User: Which surface of the sulfurtransferase complex subunit TusB, from Oceanospirillaceae, does this nanobody cover?

Target: MIVHTLFSDSPDTLSQVVAALLPGDVVLLAGDGCYQNARAKQVTPDADLFMLIEDARVRGVNDATARLISDTEWVTLTAESQQVMSWF

Starting nanobody: QVQLVEYGGGSVQAGGYLRLSCVASGSIEGLFRMGWYRQAPGKERELVASITLGGRTKYADSVKGRFTISRDNAKNTVYLQMNSLKPEDTAVYYCAASKSYRGPYDYWGQGTQVTVSS

Modelled complex:
């Protein structure tokens, strides 16, 4: 299982994540990636979609369709992944 | 220190329906997976359905299209809607949970009996 962490609000970067996504992989919205919350849900319907709770709060993202996770949950997710891929 | 309590078991005629619920309490942060297992007498425990914290579901082939798992994260509750019940669905149904995204389940309920009469 790979955790794809999206840091960018660029739709092109999200399209690259979708193209690399394998069955059982996870998408995590971090930083400015939180602004793509609604778009990411539409293009990753079969993947678990998470968003960092602090990053969303700082950016005023209140309409989370992605599941908000804490720093503790983020550590667990990363530790159990085979690889983390970061997308800027 | 997670406790799981199942509700909703009972007896029903074939073709009927039941809805199971499982309430999690205790140190419930990070329950990445919850699910339902069942065990009929003399058989091994088998996965029925699972749901992740993110909402992704899995089903045993024998229940696809008939059973639906759902999760209310605000209430720390997982549900199993069982439609079109068959006598072979007769078993003790166990709620299970894990703080891990992968691997075996760490927490188990006591189980609830489901009996389907022909």
């Amino acid at each position: 299982m790979i955790v794809h962490t999206l840091f960018s609000d660029s739709p092109d970067t999200l399209s690259q994540v979708v193209a690399a996504l394998l069955p059982g992989d996870v998408v995590l919205l971090a930083g400015d990636g939180c602004y793509q919350n609604a778009r990411a849900k539409q293009v990753t319907p079969d993947a678990d979609l998470f968003m960092l709770i602090e990053d969303a709060r700082v950016r005023g993202v209140n309409d989370a369709t992605a599941r908000l996770i804490s720093d503790t949950e983020w550590v667990t997710l990363t530790a159990e992944s085979q690889q983390v891929m970061s997308w800027f | 220190q997670v406790q799981l309590v199942e509700y909703g078991g009972g007896s029903v005629q074939a073709g009927g329906y039941l809805r199971l619920s499982c309430v999690a309490s205790g140190s419930i942060e990070g329950l990445f997976r919850m699910g339902w297992y069942r065990q009929a007498p003399g058989k091994e425990r088998e996965l029925v359905a699972s749901i992740t914290l993110g909402g992704r579901t899995k089903y045993a082939d024998s229940v696809k299209g008939r059973f639906t798992i759902s999760r209310d994260n605000a209430k720390n509750t997982v549900y199993l809607q069982m439609n079109s019940l068959k006598p072979e669905d007769t078993a003790v149904y166990y709620c299970a949970a894990s703080k891990s995204y992968r691997g075996p389940y760490d927490y188990w309920g006591q189980g609830t009996q489901v009996t389907v009469s022909s």

Expert: It covers a hydrophobic patch formed by the target's Val26, Phe50 and Leu77, bordered by Asp48, Arg67, Glu73 and Glu80. All structures and outcomes here are computed predictions, not measurements. Numbering runs sequentially along each chain, without an antibody scheme.

User: If we introduce G30Y/G55R/R102K, should we expect the binder to improve?

Expert: No, expect a decline. In CDR1, the backbone of Gly30 hydrogen-bonds to the target's Glu73, while Gly55 in CDR2 and Arg102 in CDR3 only graze the target. The mutant has no reliable placement. Replacing two glycines with bulky residues may strain the loops, but no single mutation can be blamed.

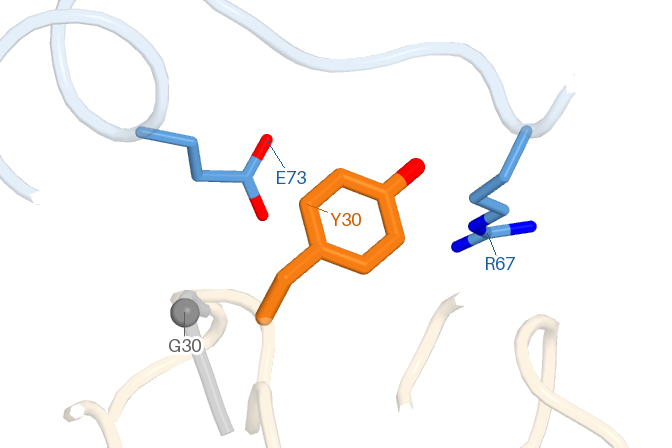
G30Y near Arg67 and Glu73, with the old side chain gray, the new one orange and target residues blue. The close-ups each come from a single predicted structure, whose polar contacts are dashed; some don't hold up in repeat predictions, and the text doesn't count them.

User: How does E29D/Y101F affect recognition of the target?

Expert: Predicted recognition suffers, and the binding mode becomes uncertain. Glu29 in CDR1 hydrogen-bonds to the target's Ser70, and Tyr101 in CDR3 fills the hydrophobic patch while bonding to the target's Asp48. Aspartate's shorter reach or the missing hydroxyl could be responsible.

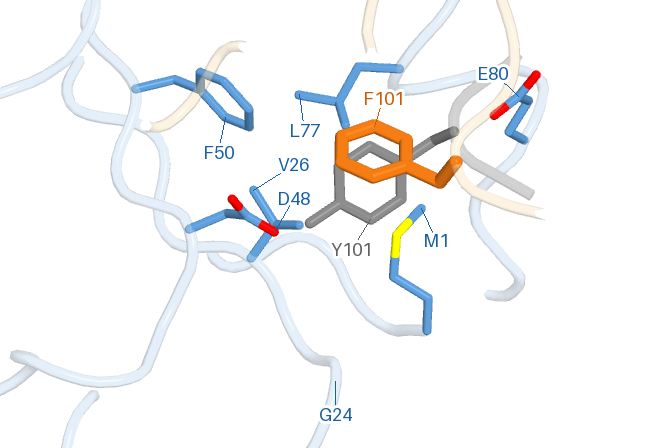
Y101F among the target's Val26, Asp48, Phe50, Leu77 and Glu80.

User: Rate F32M/L53I as a modification.

Expert: Beneficial, most likely, so this becomes the best design so far. Like their predecessors, Met32 in CDR1 rests against the target's Glu73, Thr76 and Leu77, and Ile53 in CDR2 against its Phe50 and Arg67. Binder Arg102 gains a backbone hydrogen bond to the target's Glu80. Glu29 and Gly30 lose their hydrogen bonds, but Glu29 also escapes the like charge of Glu73, suggesting a more comfortable fit overall.

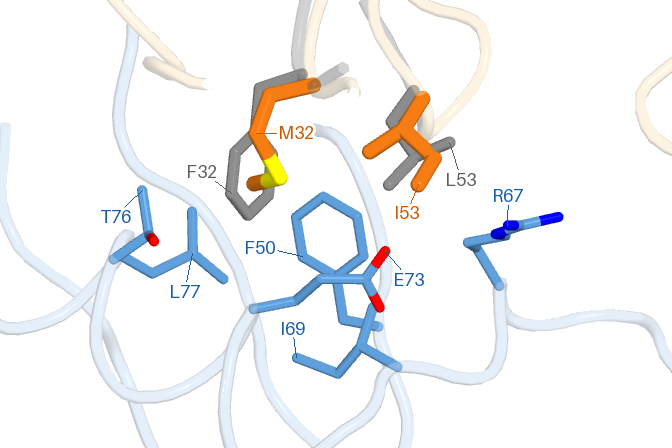
F32M/L53I beside the target's Phe50, Arg67, Glu73, Thr76 and Leu77.

User: Should we expect a gain from adding G30N/R56M/S100R?

Expert: No, expect a steep decline, with no dependable bound structure. Besides losing Gly30, the mutant replaces Arg56 in CDR2, whose backbone bonds to the target's Asp48, and Ser100 in CDR3, which bonds to its Glu80. Arginine complements glutamate's charge but may be too long here.

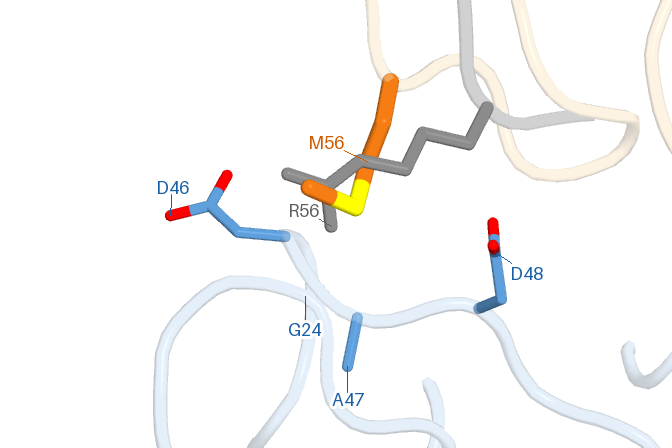
R56M near the target's Asp46, Ala47 and Asp48.

User: What does I53Q/R56F/S100D do to recognition?

Expert: It suffers badly in the prediction, which finds no convincing arrangement. Glutamine puts a polar group where Ile53 meets the target's Phe50, position 56 loses its positive charge near Asp48, and aspartate faces the acidic Glu80. Any of these could hurt.

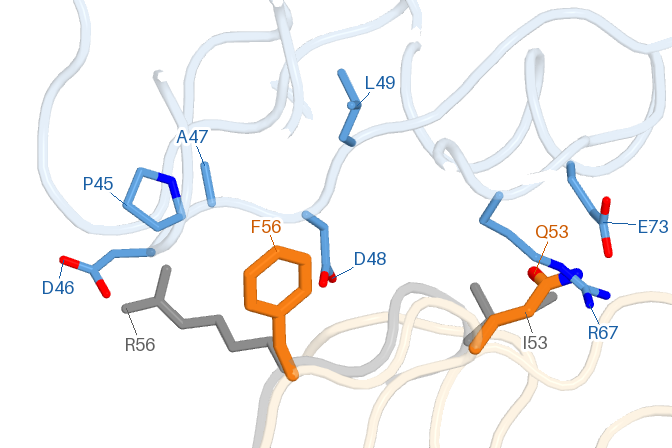
I53Q/R56F laid onto the earlier design's pose, near the target's Asp46, Asp48 and Arg67.

User: How would you rate G54H?

Expert: Very harmful, most likely. Gly54 in CDR2 lightly touches the target's Asp48, Phe50 and Arg67, and the mutant cannot be placed reliably. There may be no room for a side chain, or the turn may need glycine's flexibility.

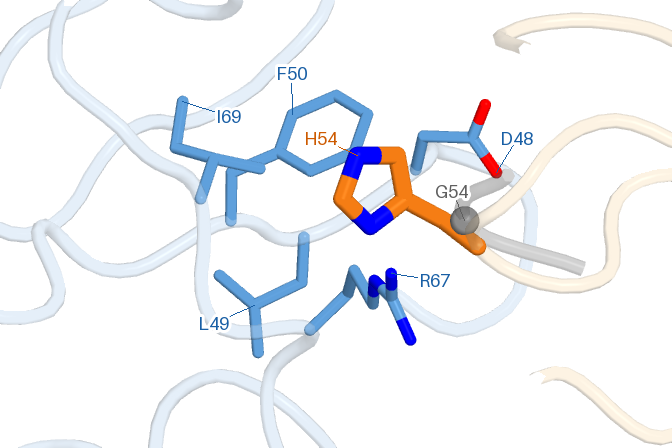
G54H laid onto the earlier design's pose, by the target's Asp48, Phe50 and Arg67.

User: Would K99H improve the binder?

Expert: No, a large drop is predicted, and the complex becomes uncertain. Lys99 in CDR3 only brushes the target's Thr76, so its contacts do not explain this.

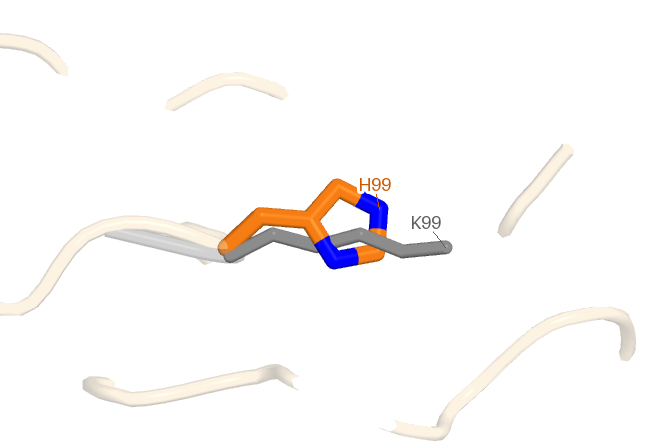
K99H laid onto the earlier design's pose, with no target residue close enough to draw.

User: Help me understand the effect of G30S/I53L.

Expert: Predicted recognition falls sharply, with no trustworthy placement. Leucine already sat against the target's Phe50 and Arg67 in the starting design, so suspicion leans toward the serine near Glu73, though this pair cannot settle it.

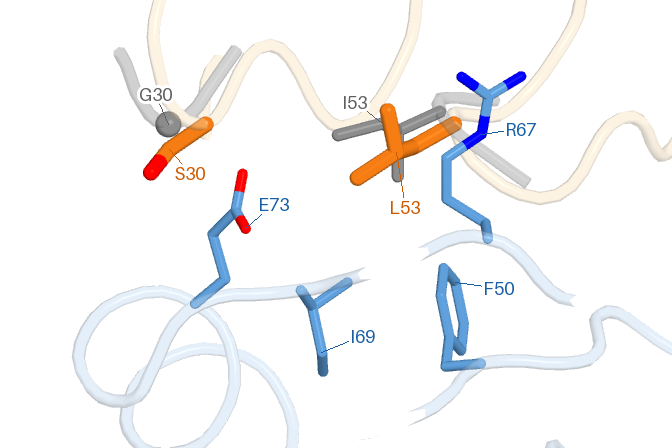
G30S/I53L with the target's Phe50, Arg67 and Glu73.

User: Then rate G30S alone.

Expert: Very harmful, most likely, so serine alone is enough to unsettle the modelled complex. Gly30 now hardly meets the target's Glu73, which suggests its value lies in permitting the shape of CDR1.

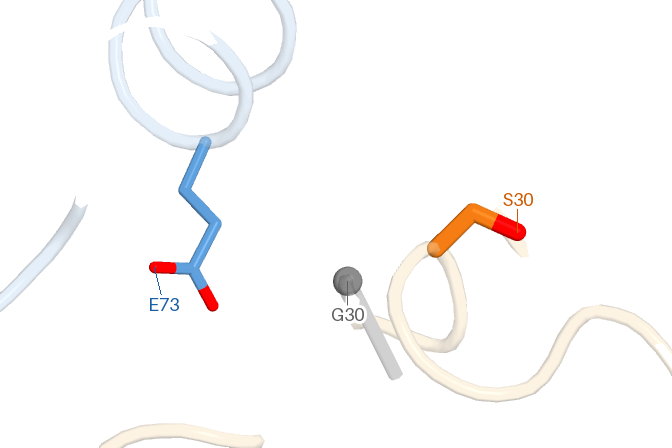
G30S beside the target's Glu73.

User: If we introduce T52R/R56K/R102K, does binding improve?

Expert: No, expect a severe decline and no clear binding mode. The two lysines preserve charge, but Thr52 in CDR2 makes a short-reaching hydrogen bond to the target's Asp48 that a long arginine may not reproduce. The three effects cannot be separated.

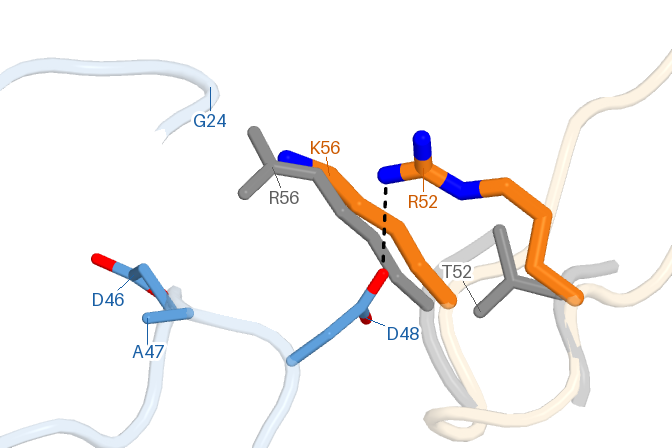
T52R/R56K near the target's Gly24, Asp46 and Asp48.

User: How is recognition with M32S/R56N/R102K?

Expert: Much poorer, the prediction says, with the nanobody's position unresolved. Serine probably cannot cover the target's Leu77 as Met32 does. The replaced arginines also make backbone bonds to the target's Asp48 and Glu80, so the cause may be shared.

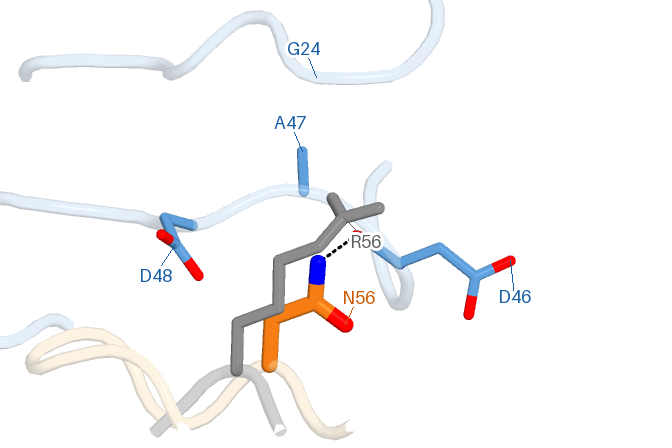
R56N near the target's Asp46, Ala47 and Asp48.

User: Rate Y101F by itself.

Expert: Very harmful, most likely, leaving no credible complex. Phenylalanine keeps the ring that lies against the target's Met1, Val26, Phe50 and Leu77 but lacks the hydroxyl. The hydrogen bond to Asp48 therefore appears to be an anchor, satisfying a charged group beside a greasy patch.

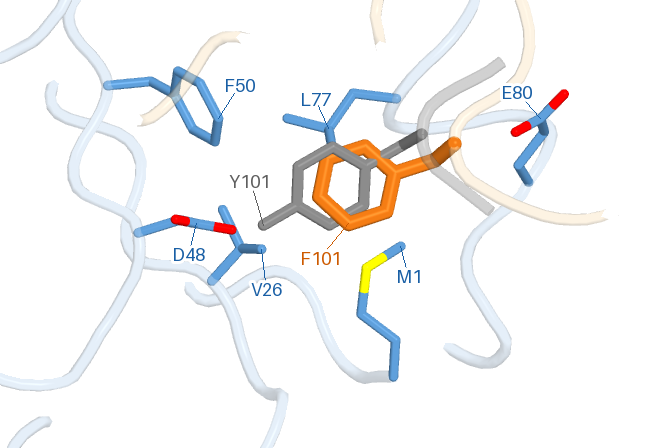
Y101F amid the target's Met1, Val26, Asp48, Phe50 and Leu77.

User: Should G30H/K99T help?

Expert: No, expect a large loss and no firm placement. Gly30 and Lys99 only skim the target's Glu73 and Thr76. The result fits a need for glycine at position 30, although the threonine may contribute.

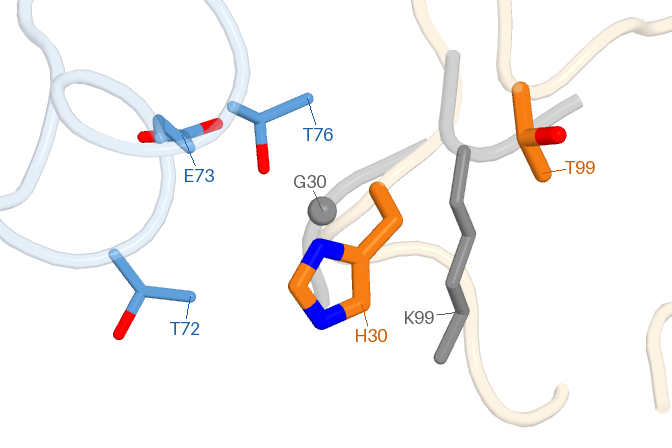
G30H/K99T with the target's Thr72, Glu73 and Thr76.

User: What is the effect of T52S/G55D/R102V on recognition?

Expert: Predicted recognition improves, making this the best design so far. Ser52 keeps the hydrogen bond to the target's Asp48, which Asp55 only grazes, as glycine did. Val102 retains the backbone bond to the target's Glu80 and now also nestles against that residue. This added contact may help, but no mutation is isolated. The gain comes despite Met32 leaving the target's Glu73 and Thr76, and framework Arg71 approaching the like-charged Arg67.

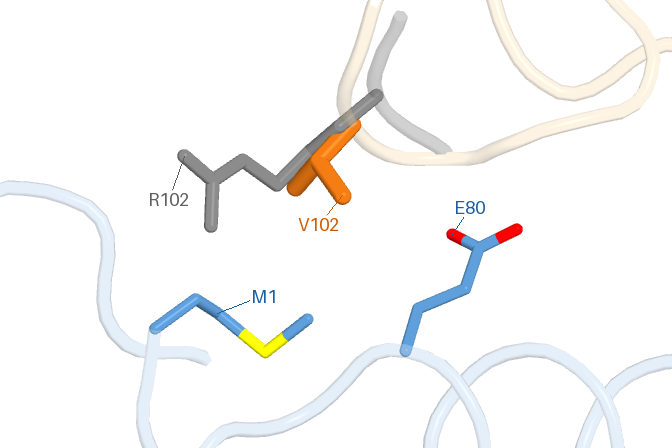
R102V beside the target's Met1 and Glu80.

User: How do you rate G54R/V102Q on that design?

Expert: Very harmful, most likely, with no stable prediction of the complex. Arginine brings bulk and positive charge near the target's Arg67, while glutamine may lose valine's close fit against Glu80. Losing Gly54 was already enough once.

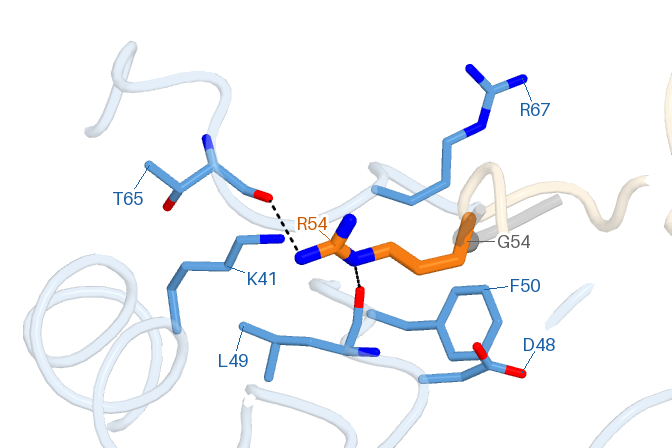
G54R near the target's Asp48, Phe50 and Arg67.

User: Would K99H improve this newer design?

Expert: No, expect no meaningful change, so the lysine stays. Both residues just brush the target's Thr76. The same mutation was predicted to be very damaging earlier, so its effect seems to depend on the surrounding sequence.

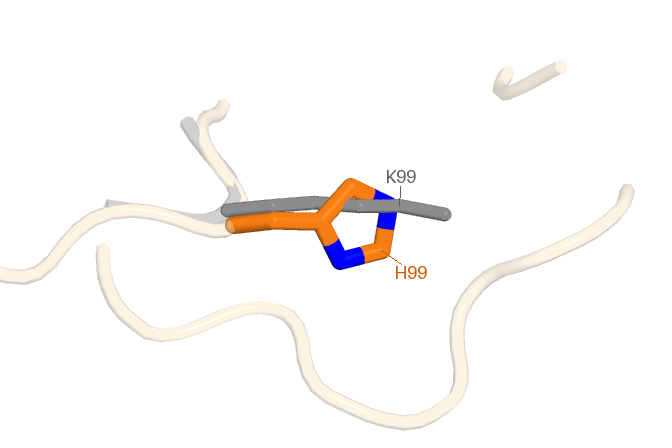
K99H, with no target residue near enough to show.

User: What happens to recognition with G54L?

Expert: It is predicted to suffer greatly, again without a reliable placement. Leucine might seem suited to the target's Phe50, but it fares like histidine and the arginine-containing mutant. That points to limited space or backbone geometry, regardless of polarity.

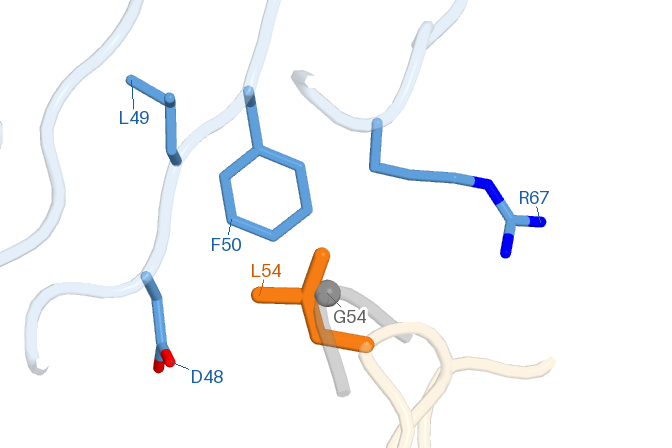
G54L by the target's Asp48, Leu49, Phe50 and Arg67.

User: Rate R33K.

Expert: Beneficial, most likely, and it is kept. Neither arginine nor lysine at this CDR1 position makes a lasting contact with the target. Neighbouring Met32 regains its contact with the target's Thr76, so the effect is probably indirect.

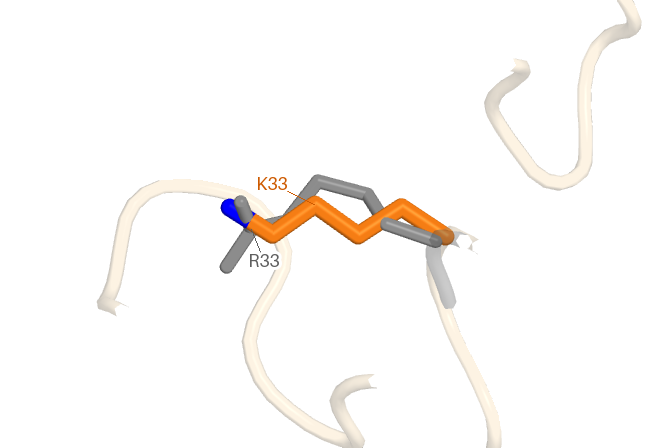
R33K, with no target residue within drawing range.

User: Which design is best overall, and what does this target want?

Expert: The best carries F32M/R33K/T52S/L53I/G55D/R102V. It is predicted to bind far better than the start, although its modelled interface is only moderately certain.

Final nanobody: QVQLVEYGGGSVQAGGYLRLSCVASGSIEGLMKMGWYRQAPGKERELVASISIGDRTKYADSVKGRFTISRDNAKNTVYLQMNSLKPEDTAVYYCAASKSYVGPYDYWGQGTQVTVSS

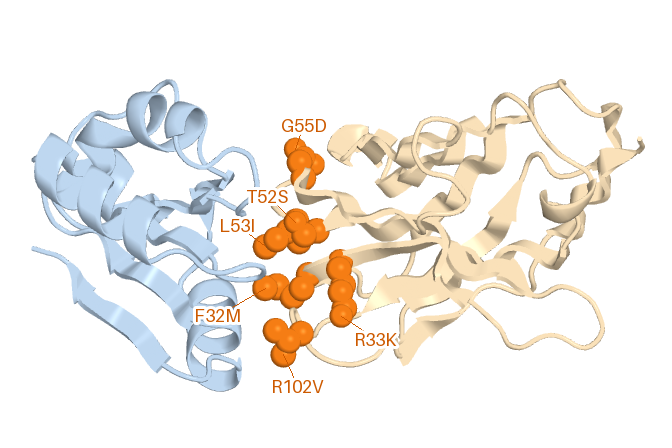
The final complex, with the target pale blue, the binder pale orange and side chains that differ from the start as orange spheres.

The predictions favor tyrosine at binder position 101, with its ring on the target's Val26, Phe50 and Leu77 and its hydroxyl at Asp48. They favor small hydroxyl residues at 52 and 100, bonding to the target's Asp48 and Glu80, and hydrophobic residues around the edge: Met32 on Thr76 and Leu77, Ile53 on Phe50, and Val102 on Met1 and Glu80. Away from direct contact, they prefer lysine to arginine at 33.

Binder Arg56, lying along the target's Asp46 to Asp48, looks worth keeping, though it is only ever replaced alongside other mutations. The predictions argue most clearly against removing the hydroxyl of Tyr101 or replacing Gly30 or Gly54, glycines that appear to matter despite hardly touching the target.